User: The target is ribosome-binding factor A from Fervidobacterium nodosum.

Target sequence: MKQEYKLKMLESEIRKVLSEALMEMKDPNIDPMKSLITISRVEVSKDKRYADVYVSVLGDEAKRKDVVNYFEQKKGYFRTYVAKNIRMYTAPELRFKEDKGIEATVRIGQLLDSIKESQKGDDNK

Starting minibinder: SEEAVIIMLSMAHDHLLIYIELGYISKKKLKAYKKQFKKQVKIAKKAGYSSKLVRRLIKYIRMLIKKAQKKQDAYFARKALQ

Backbone model:
Amino acid sequence: MKQEYKLKMLESEIRKVLSEALMEMKDPNIDPMKSLITISRVEVSKDKRYADVYVSVLGDEAKRKDVVNYFEQKKGYFRTYVAKNIRMYTAPELRFKEDKGIEATVRIGQLLDSIKESQKGDDNK
Amino acid sequence: SEEAVIIMLSMAHDHLLIYIELGYISKKKLKAYKKQFKKQVKIAKKAGYSSKLVRRLIKYIRMLIKKAQKKQDAYFARKALQ
């Protein structure tokens, strides 16, 4: 319970720091795409040696693999940024992955179903 | 397809929440989300996609766009005072 909470906090902090790193990056090869790219989820391994970083691209699924490959080429920049901005013994190795949006769809469907249950008196509205 | 619209709207929903939590979204990025949202609403209306999930996503994303715009306006108002 407390270990899971600490890991979730670390994942959230890494996501925030990586989002800032992307915003500060100045590279003509990615600058036109930056407005469409979101670091949507981070999953840190229990031993904290690895962080799976999910990258989403708004409106252009065909370019998502290319964007992930670009992030893999730049993983040193991102890992250094994490090491400088989060107090930890050693920064995890970053593994960039595609976010296809399927998990978001399932989660939001579940969220909207729970809202309907709390509004039983409004089922017909 | 209706599934593709739902995936795109769901992603937009989650992403807007991230930027609202961060307290900032760039002008280019918010413009891109507004454009994609309008596109998906248009597709849904033309195709007749009107499930409860689609309707609630559209309503919720409109609210999130307003919140994100408010965060952006506040950010740039502060910078203009510097």

Model: All structures and outcomes here are computed predictions, not measurements, and real binding may differ.

User: In the binder's first helix, M8 rests against target G59. What does M8→K do?

Model: It scores below the starting design. Lysine finds no stable partner, although binder S10 gains contact with target I108. A charged tip probably suits this spot less well than methionine.

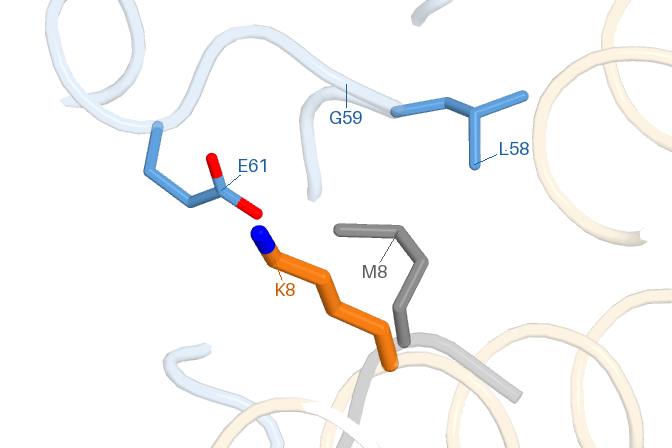
M8→K near target L58, G59 and E61, with the old side chain gray, the new one orange and target residues blue. In every panel, a dashed line is a polar contact in that particular model; the description keeps to bonds found in a majority of the models.

User: Binder H15, on the same helix, touches target T38 and hydrogen-bonds to S56. How about H15→S?

Model: The variant scores below the start. Serine touches and hydrogen-bonds to target T38 but loses S56, suggesting it is too short to bridge these strand residues.

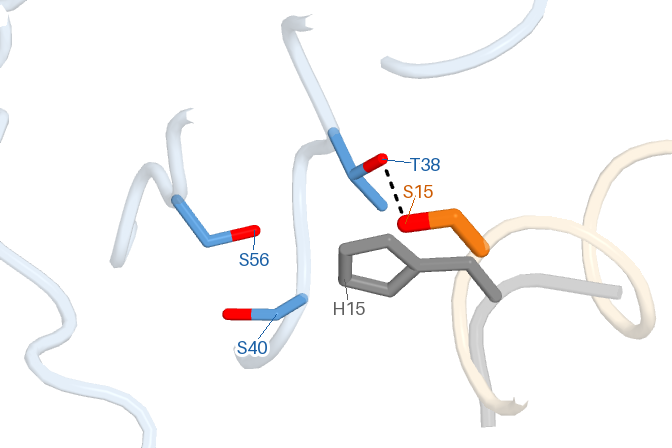
H15→S beside target T38, S40 and S56.

User: What about S10→F/H13→F? Binder S10 meets target A104 and T105, and binder H13 meets target I108.

Model: This pair scores far below the start, with no reliable placement on the target. Two large rings may crowd the target's helix, though neither can be blamed individually.

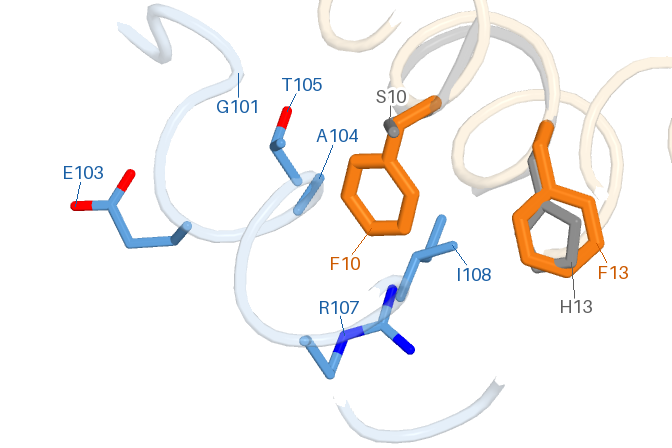
S10→F/H13→F overlaid on the starting pose, near target A104, T105 and I108.

User: And S10→Y/D14→W, changing that same serine and the binder's salt bridge to target R107?

Model: It also scores far below the start, and its pose is uncertain. Added bulk and loss of the charge pair are both plausible causes.

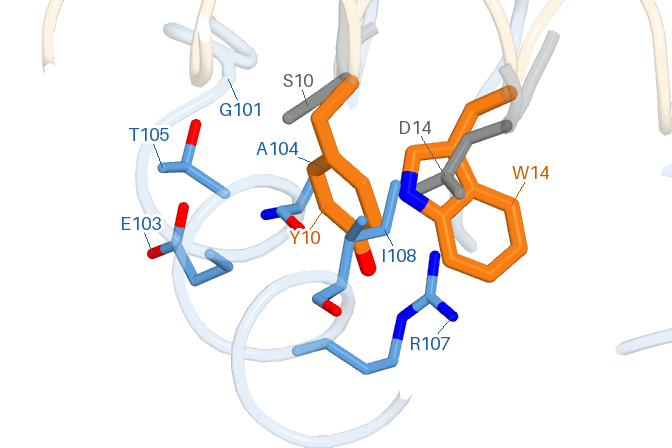
S10→Y/D14→W overlaid on the starting pose, near target A104, T105 and R107.

User: Binder Y24, in a loop, touches target M23, while Y60 in the binder's third helix has no regular partner. What comes of Y24→L/Y60→F?

Model: It scores far above the start and becomes the incumbent. L24 lies against target S19, E20 and M23, while F60 still lacks a partner. Binder H15 gains packing against target S56 and L58, and binder I18 against target T38, which loses its hydrogen bond to binder Y19. Leucine may let the binder seat better, but the two substitutions are not tested separately.

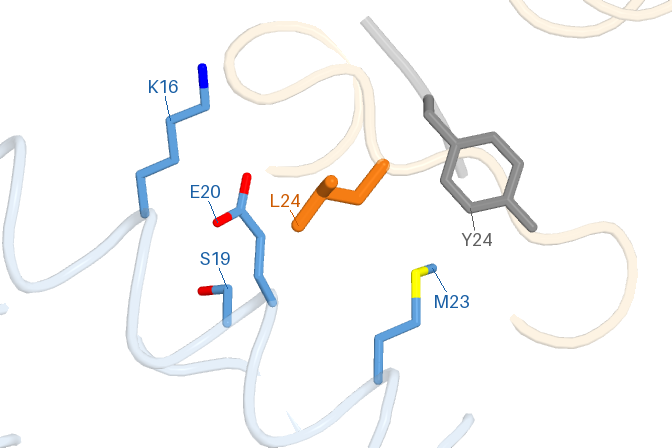
Y24→L beside target K16, S19, E20 and M23.

User: In the binder's second helix, K29 touches target S35 and hydrogen-bonds to the I37 backbone. How does K29→H fare?

Model: It scores far below the incumbent. Histidine touches target M23, K34 and S35 and bonds to the K34 backbone instead. Binder L24 loses target M23, and binder S10 loses a hydrogen bond to target T105. Lysine's reach to I37 may help align the whole binder.

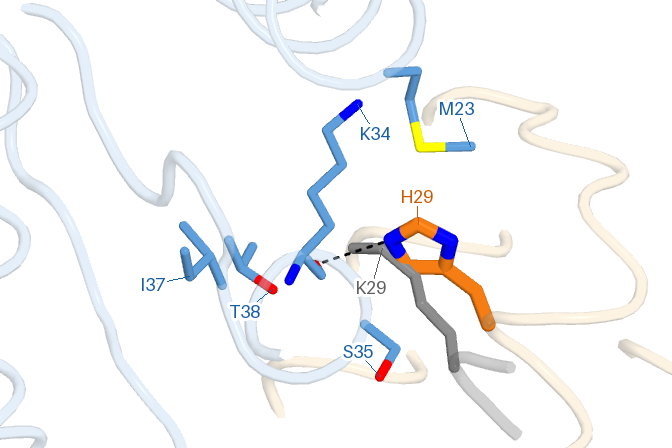
K29→H near target M23, K34, S35 and I37.

User: Binder S10 touches target A104 and bonds to T105, and binder L22 leans on target K16. What happens with S10→M/L22→E?

Model: The result scores far below the incumbent. M10 meets target A104 and I108, while E22 forms a salt bridge with target R15 and a hydrogen bond with S19. However, binder I7 and M11 lose target G101, and binder A12 loses target L58. The new contacts seem to come at the expense of the first helix's fit.

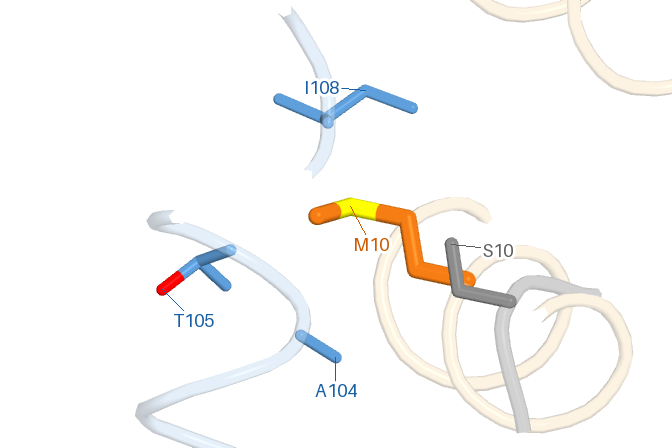
S10→M beside target A104, T105 and I108.

User: Binder M11 sits against target G101, and binder E21 pairs with target R15. What about M11→I/E21→I?

Model: That scores far below the incumbent and yields no dependable pose. Isoleucine cannot keep the salt bridge, and its branching may fit poorly where methionine can flex. Either could be responsible.

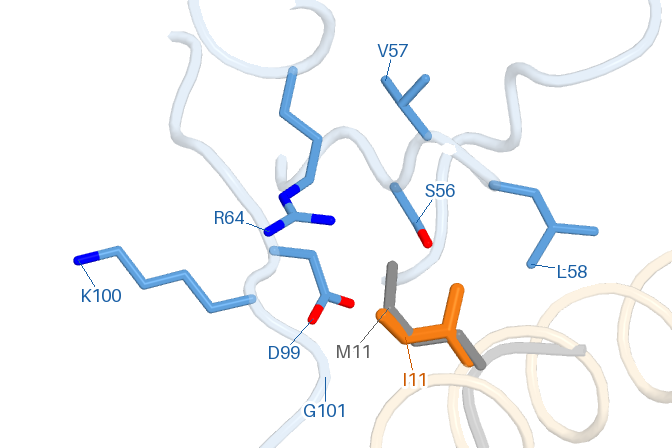
M11→I overlaid on the incumbent's pose, near target L58, R64 and G101.

User: Binder A12, in the first helix, touches target L58. What does A12→I do?

Model: It scores above the incumbent and is carried forward. The partner is still target L58, so the larger hydrophobic side chain probably covers that loop residue more fully.

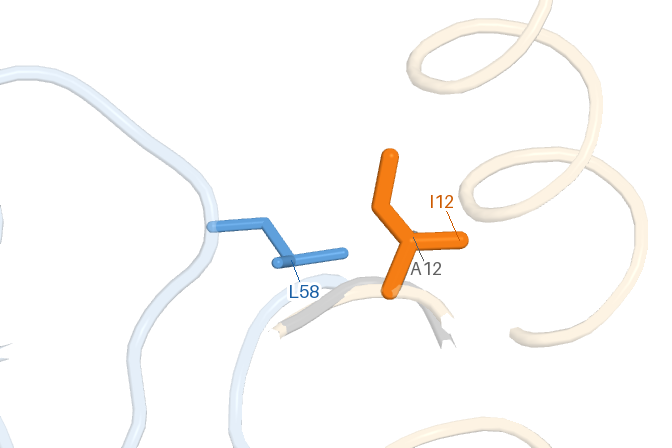
A12→I beside target L58.

User: Binder Q36 reaches target L58 from the second helix. How about Q36→E?

Model: The variant scores about level with the incumbent, so Q36 stays. Glutamate makes no lasting contact, which suggests that glutamine's contribution is small.

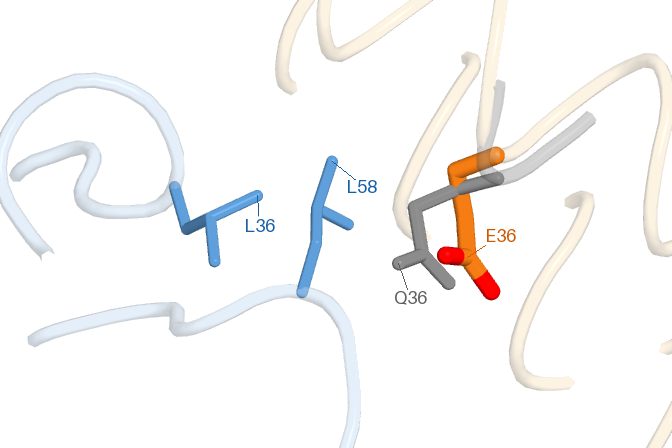
Q36→E near target L36 and L58.

User: Binder M8 now lies against target L58 too. And M8→L?

Model: It scores about the same, and M8 remains. Leucine only grazes target G59 and R64, while binder M11 picks up R64. Compared with the earlier lysine, this hints that hydrophobic character matters more here than exact shape.

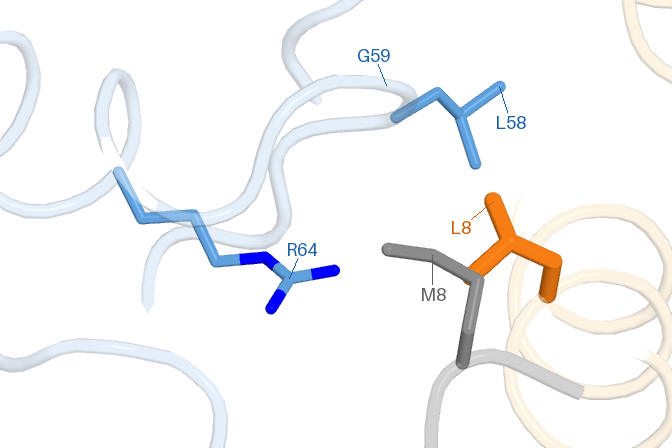
M8→L near target L58, G59 and R64.

User: Binder L22 touches target K16, and R56 in the binder's third helix touches target L112. What follows from L22→Y/R56→W?

Model: Together they score below the incumbent. Y22 keeps target K16, and W56 covers target I108 as well as L112. Binder D14 comes close to target E103, a possible repulsion, but the contacts give no clear explanation.

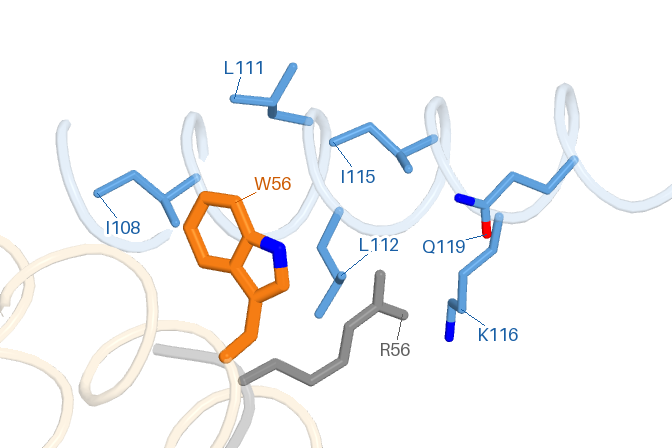
R56→W near target I108, L111, L112 and I115.

User: Binder F60 has no consistent target contact. How does F60→H compare?

Model: It scores on a par with the incumbent, which keeps F60. Histidine touches target L112, apparently to little benefit.

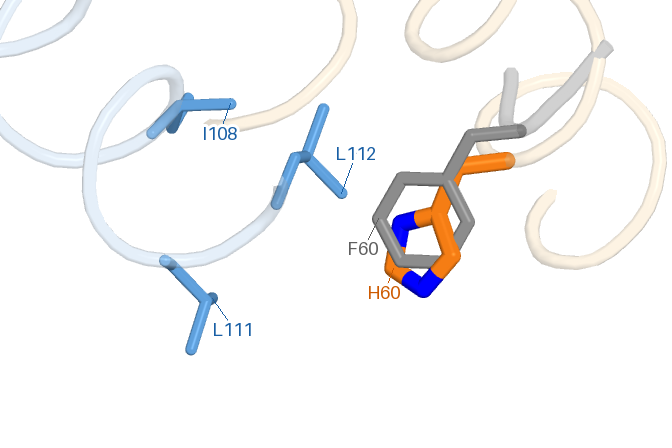
F60→H beside target I108, L111 and L112.

User: Binder M11 meets target G101, while binder H15 touches target I37, T38, S56 and L58, hydrogen-bonding to T38 and S56. What about M11→Q/H15→V?

Model: This variant scores far below the incumbent and cannot be placed with confidence. Valine cannot supply histidine's hydrogen bonds, and glutamine makes position 11 more polar, so both may contribute.

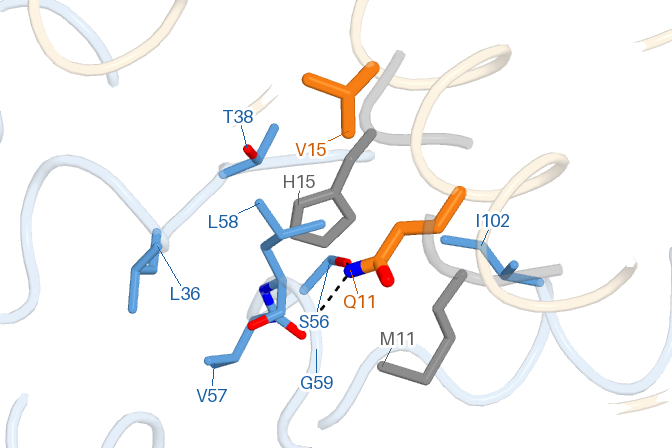
M11→Q/H15→V overlaid on the incumbent's pose, near target T38, S56 and L58.

User: And D14→M/H15→Q, replacing that histidine and the aspartate paired with target R107?

Model: It scores far below the incumbent. Q15 keeps the hydrogen bonds to target T38 and S56 and adds others to the L36 and S56 backbones. M14 touches target S40 and A104, but the salt bridge is gone. Binder I7 and M11 also lose target G101, and binder S10 loses target A104. Extra hydrogen bonds apparently cannot offset those losses.

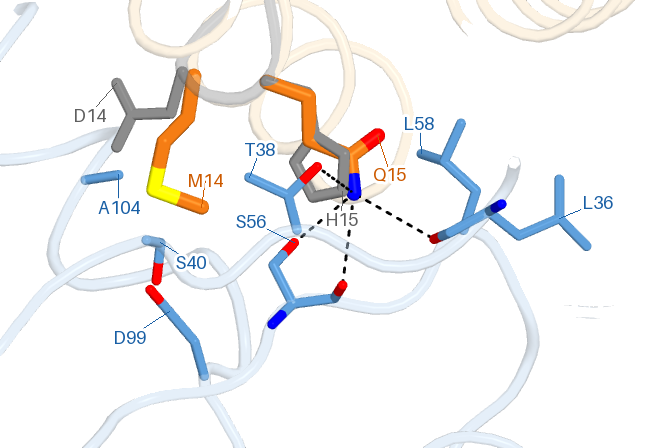
D14→M/H15→Q near target L36, T38, S40, S56 and A104.

User: Binder H13 touches target I108, and the binder's loop residue I25 just brushes target M23. What does H13→A/I25→F do?

Model: It scores above the incumbent and replaces it. A13 still meets target I108, and F25 only skims M23. Binder S10 trades target A104 for I108, binder M11 gains target L58, and binder D14 nears the like-charged target D99. A smaller residue at 13 may let the helices settle together, though its effect cannot be separated from that of F25.

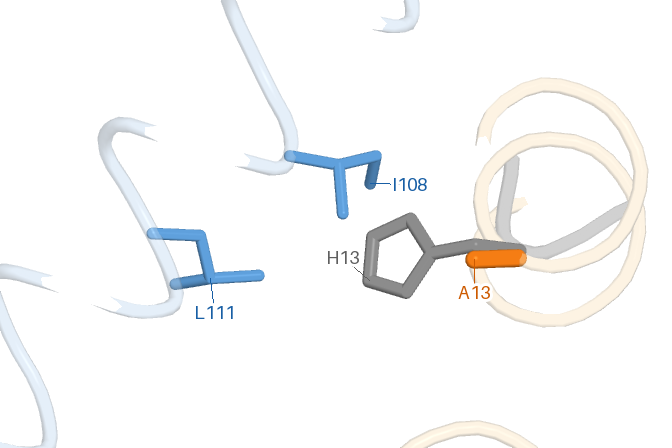
H13→A beside target I108 and L111.

User: Which design is best overall?

Model: The one carrying A12→I/H13→A/Y24→L/I25→F/Y60→F, which scores far above the start and has a confidently predicted interface.

Its sequence: SEEAVIIMLSMIADHLLIYIELGLFSKKKLKAYKKQFKKQVKIAKKAGYSSKLVRRLIKFIRMLIKKAQKKQDAYFARKALQ

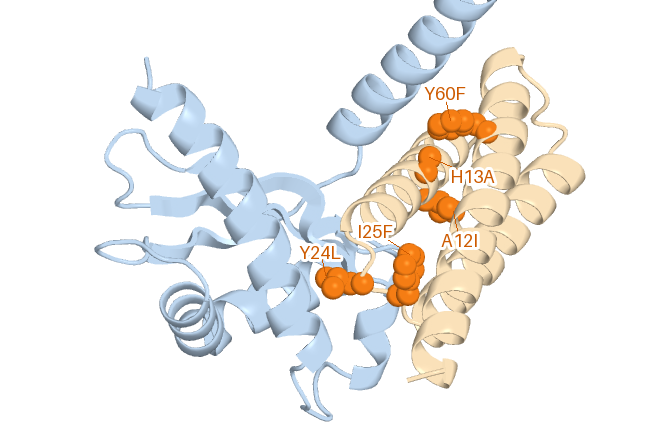
The final complex, with the target pale blue, the binder pale orange and side chains that differ from the start as orange spheres.

User: What does this target want from a binder?

Model: The predictions favor a closely fitted first helix. Binder H15 hydrogen-bonds to target T38 and S56, hydrophobic binder residues at 8, 11 and 12 gather around target L58, and the binder's acidic D14 and E21 pair with target R107 and R15. Small side chains appear to suit binder positions 10 and 13, though the evidence for these and for the acids comes only from paired substitutions.

Beyond that helix, they favor binder K29 reaching the target's I37 backbone, and the combination of L24 and F60. In the final model, L24 lies against target S19, E20 and M23, and F60 against target I108, L111, L112 and I115. Binder positions 36 and 60 tolerate some change.

They argue against lysine at binder position 8, serine at 15 and histidine at 29, and against combinations that put bulk at 10 or remove either first-helix salt bridge. New local contacts are not favored when they cost the first helix its fit against target G101 and L58.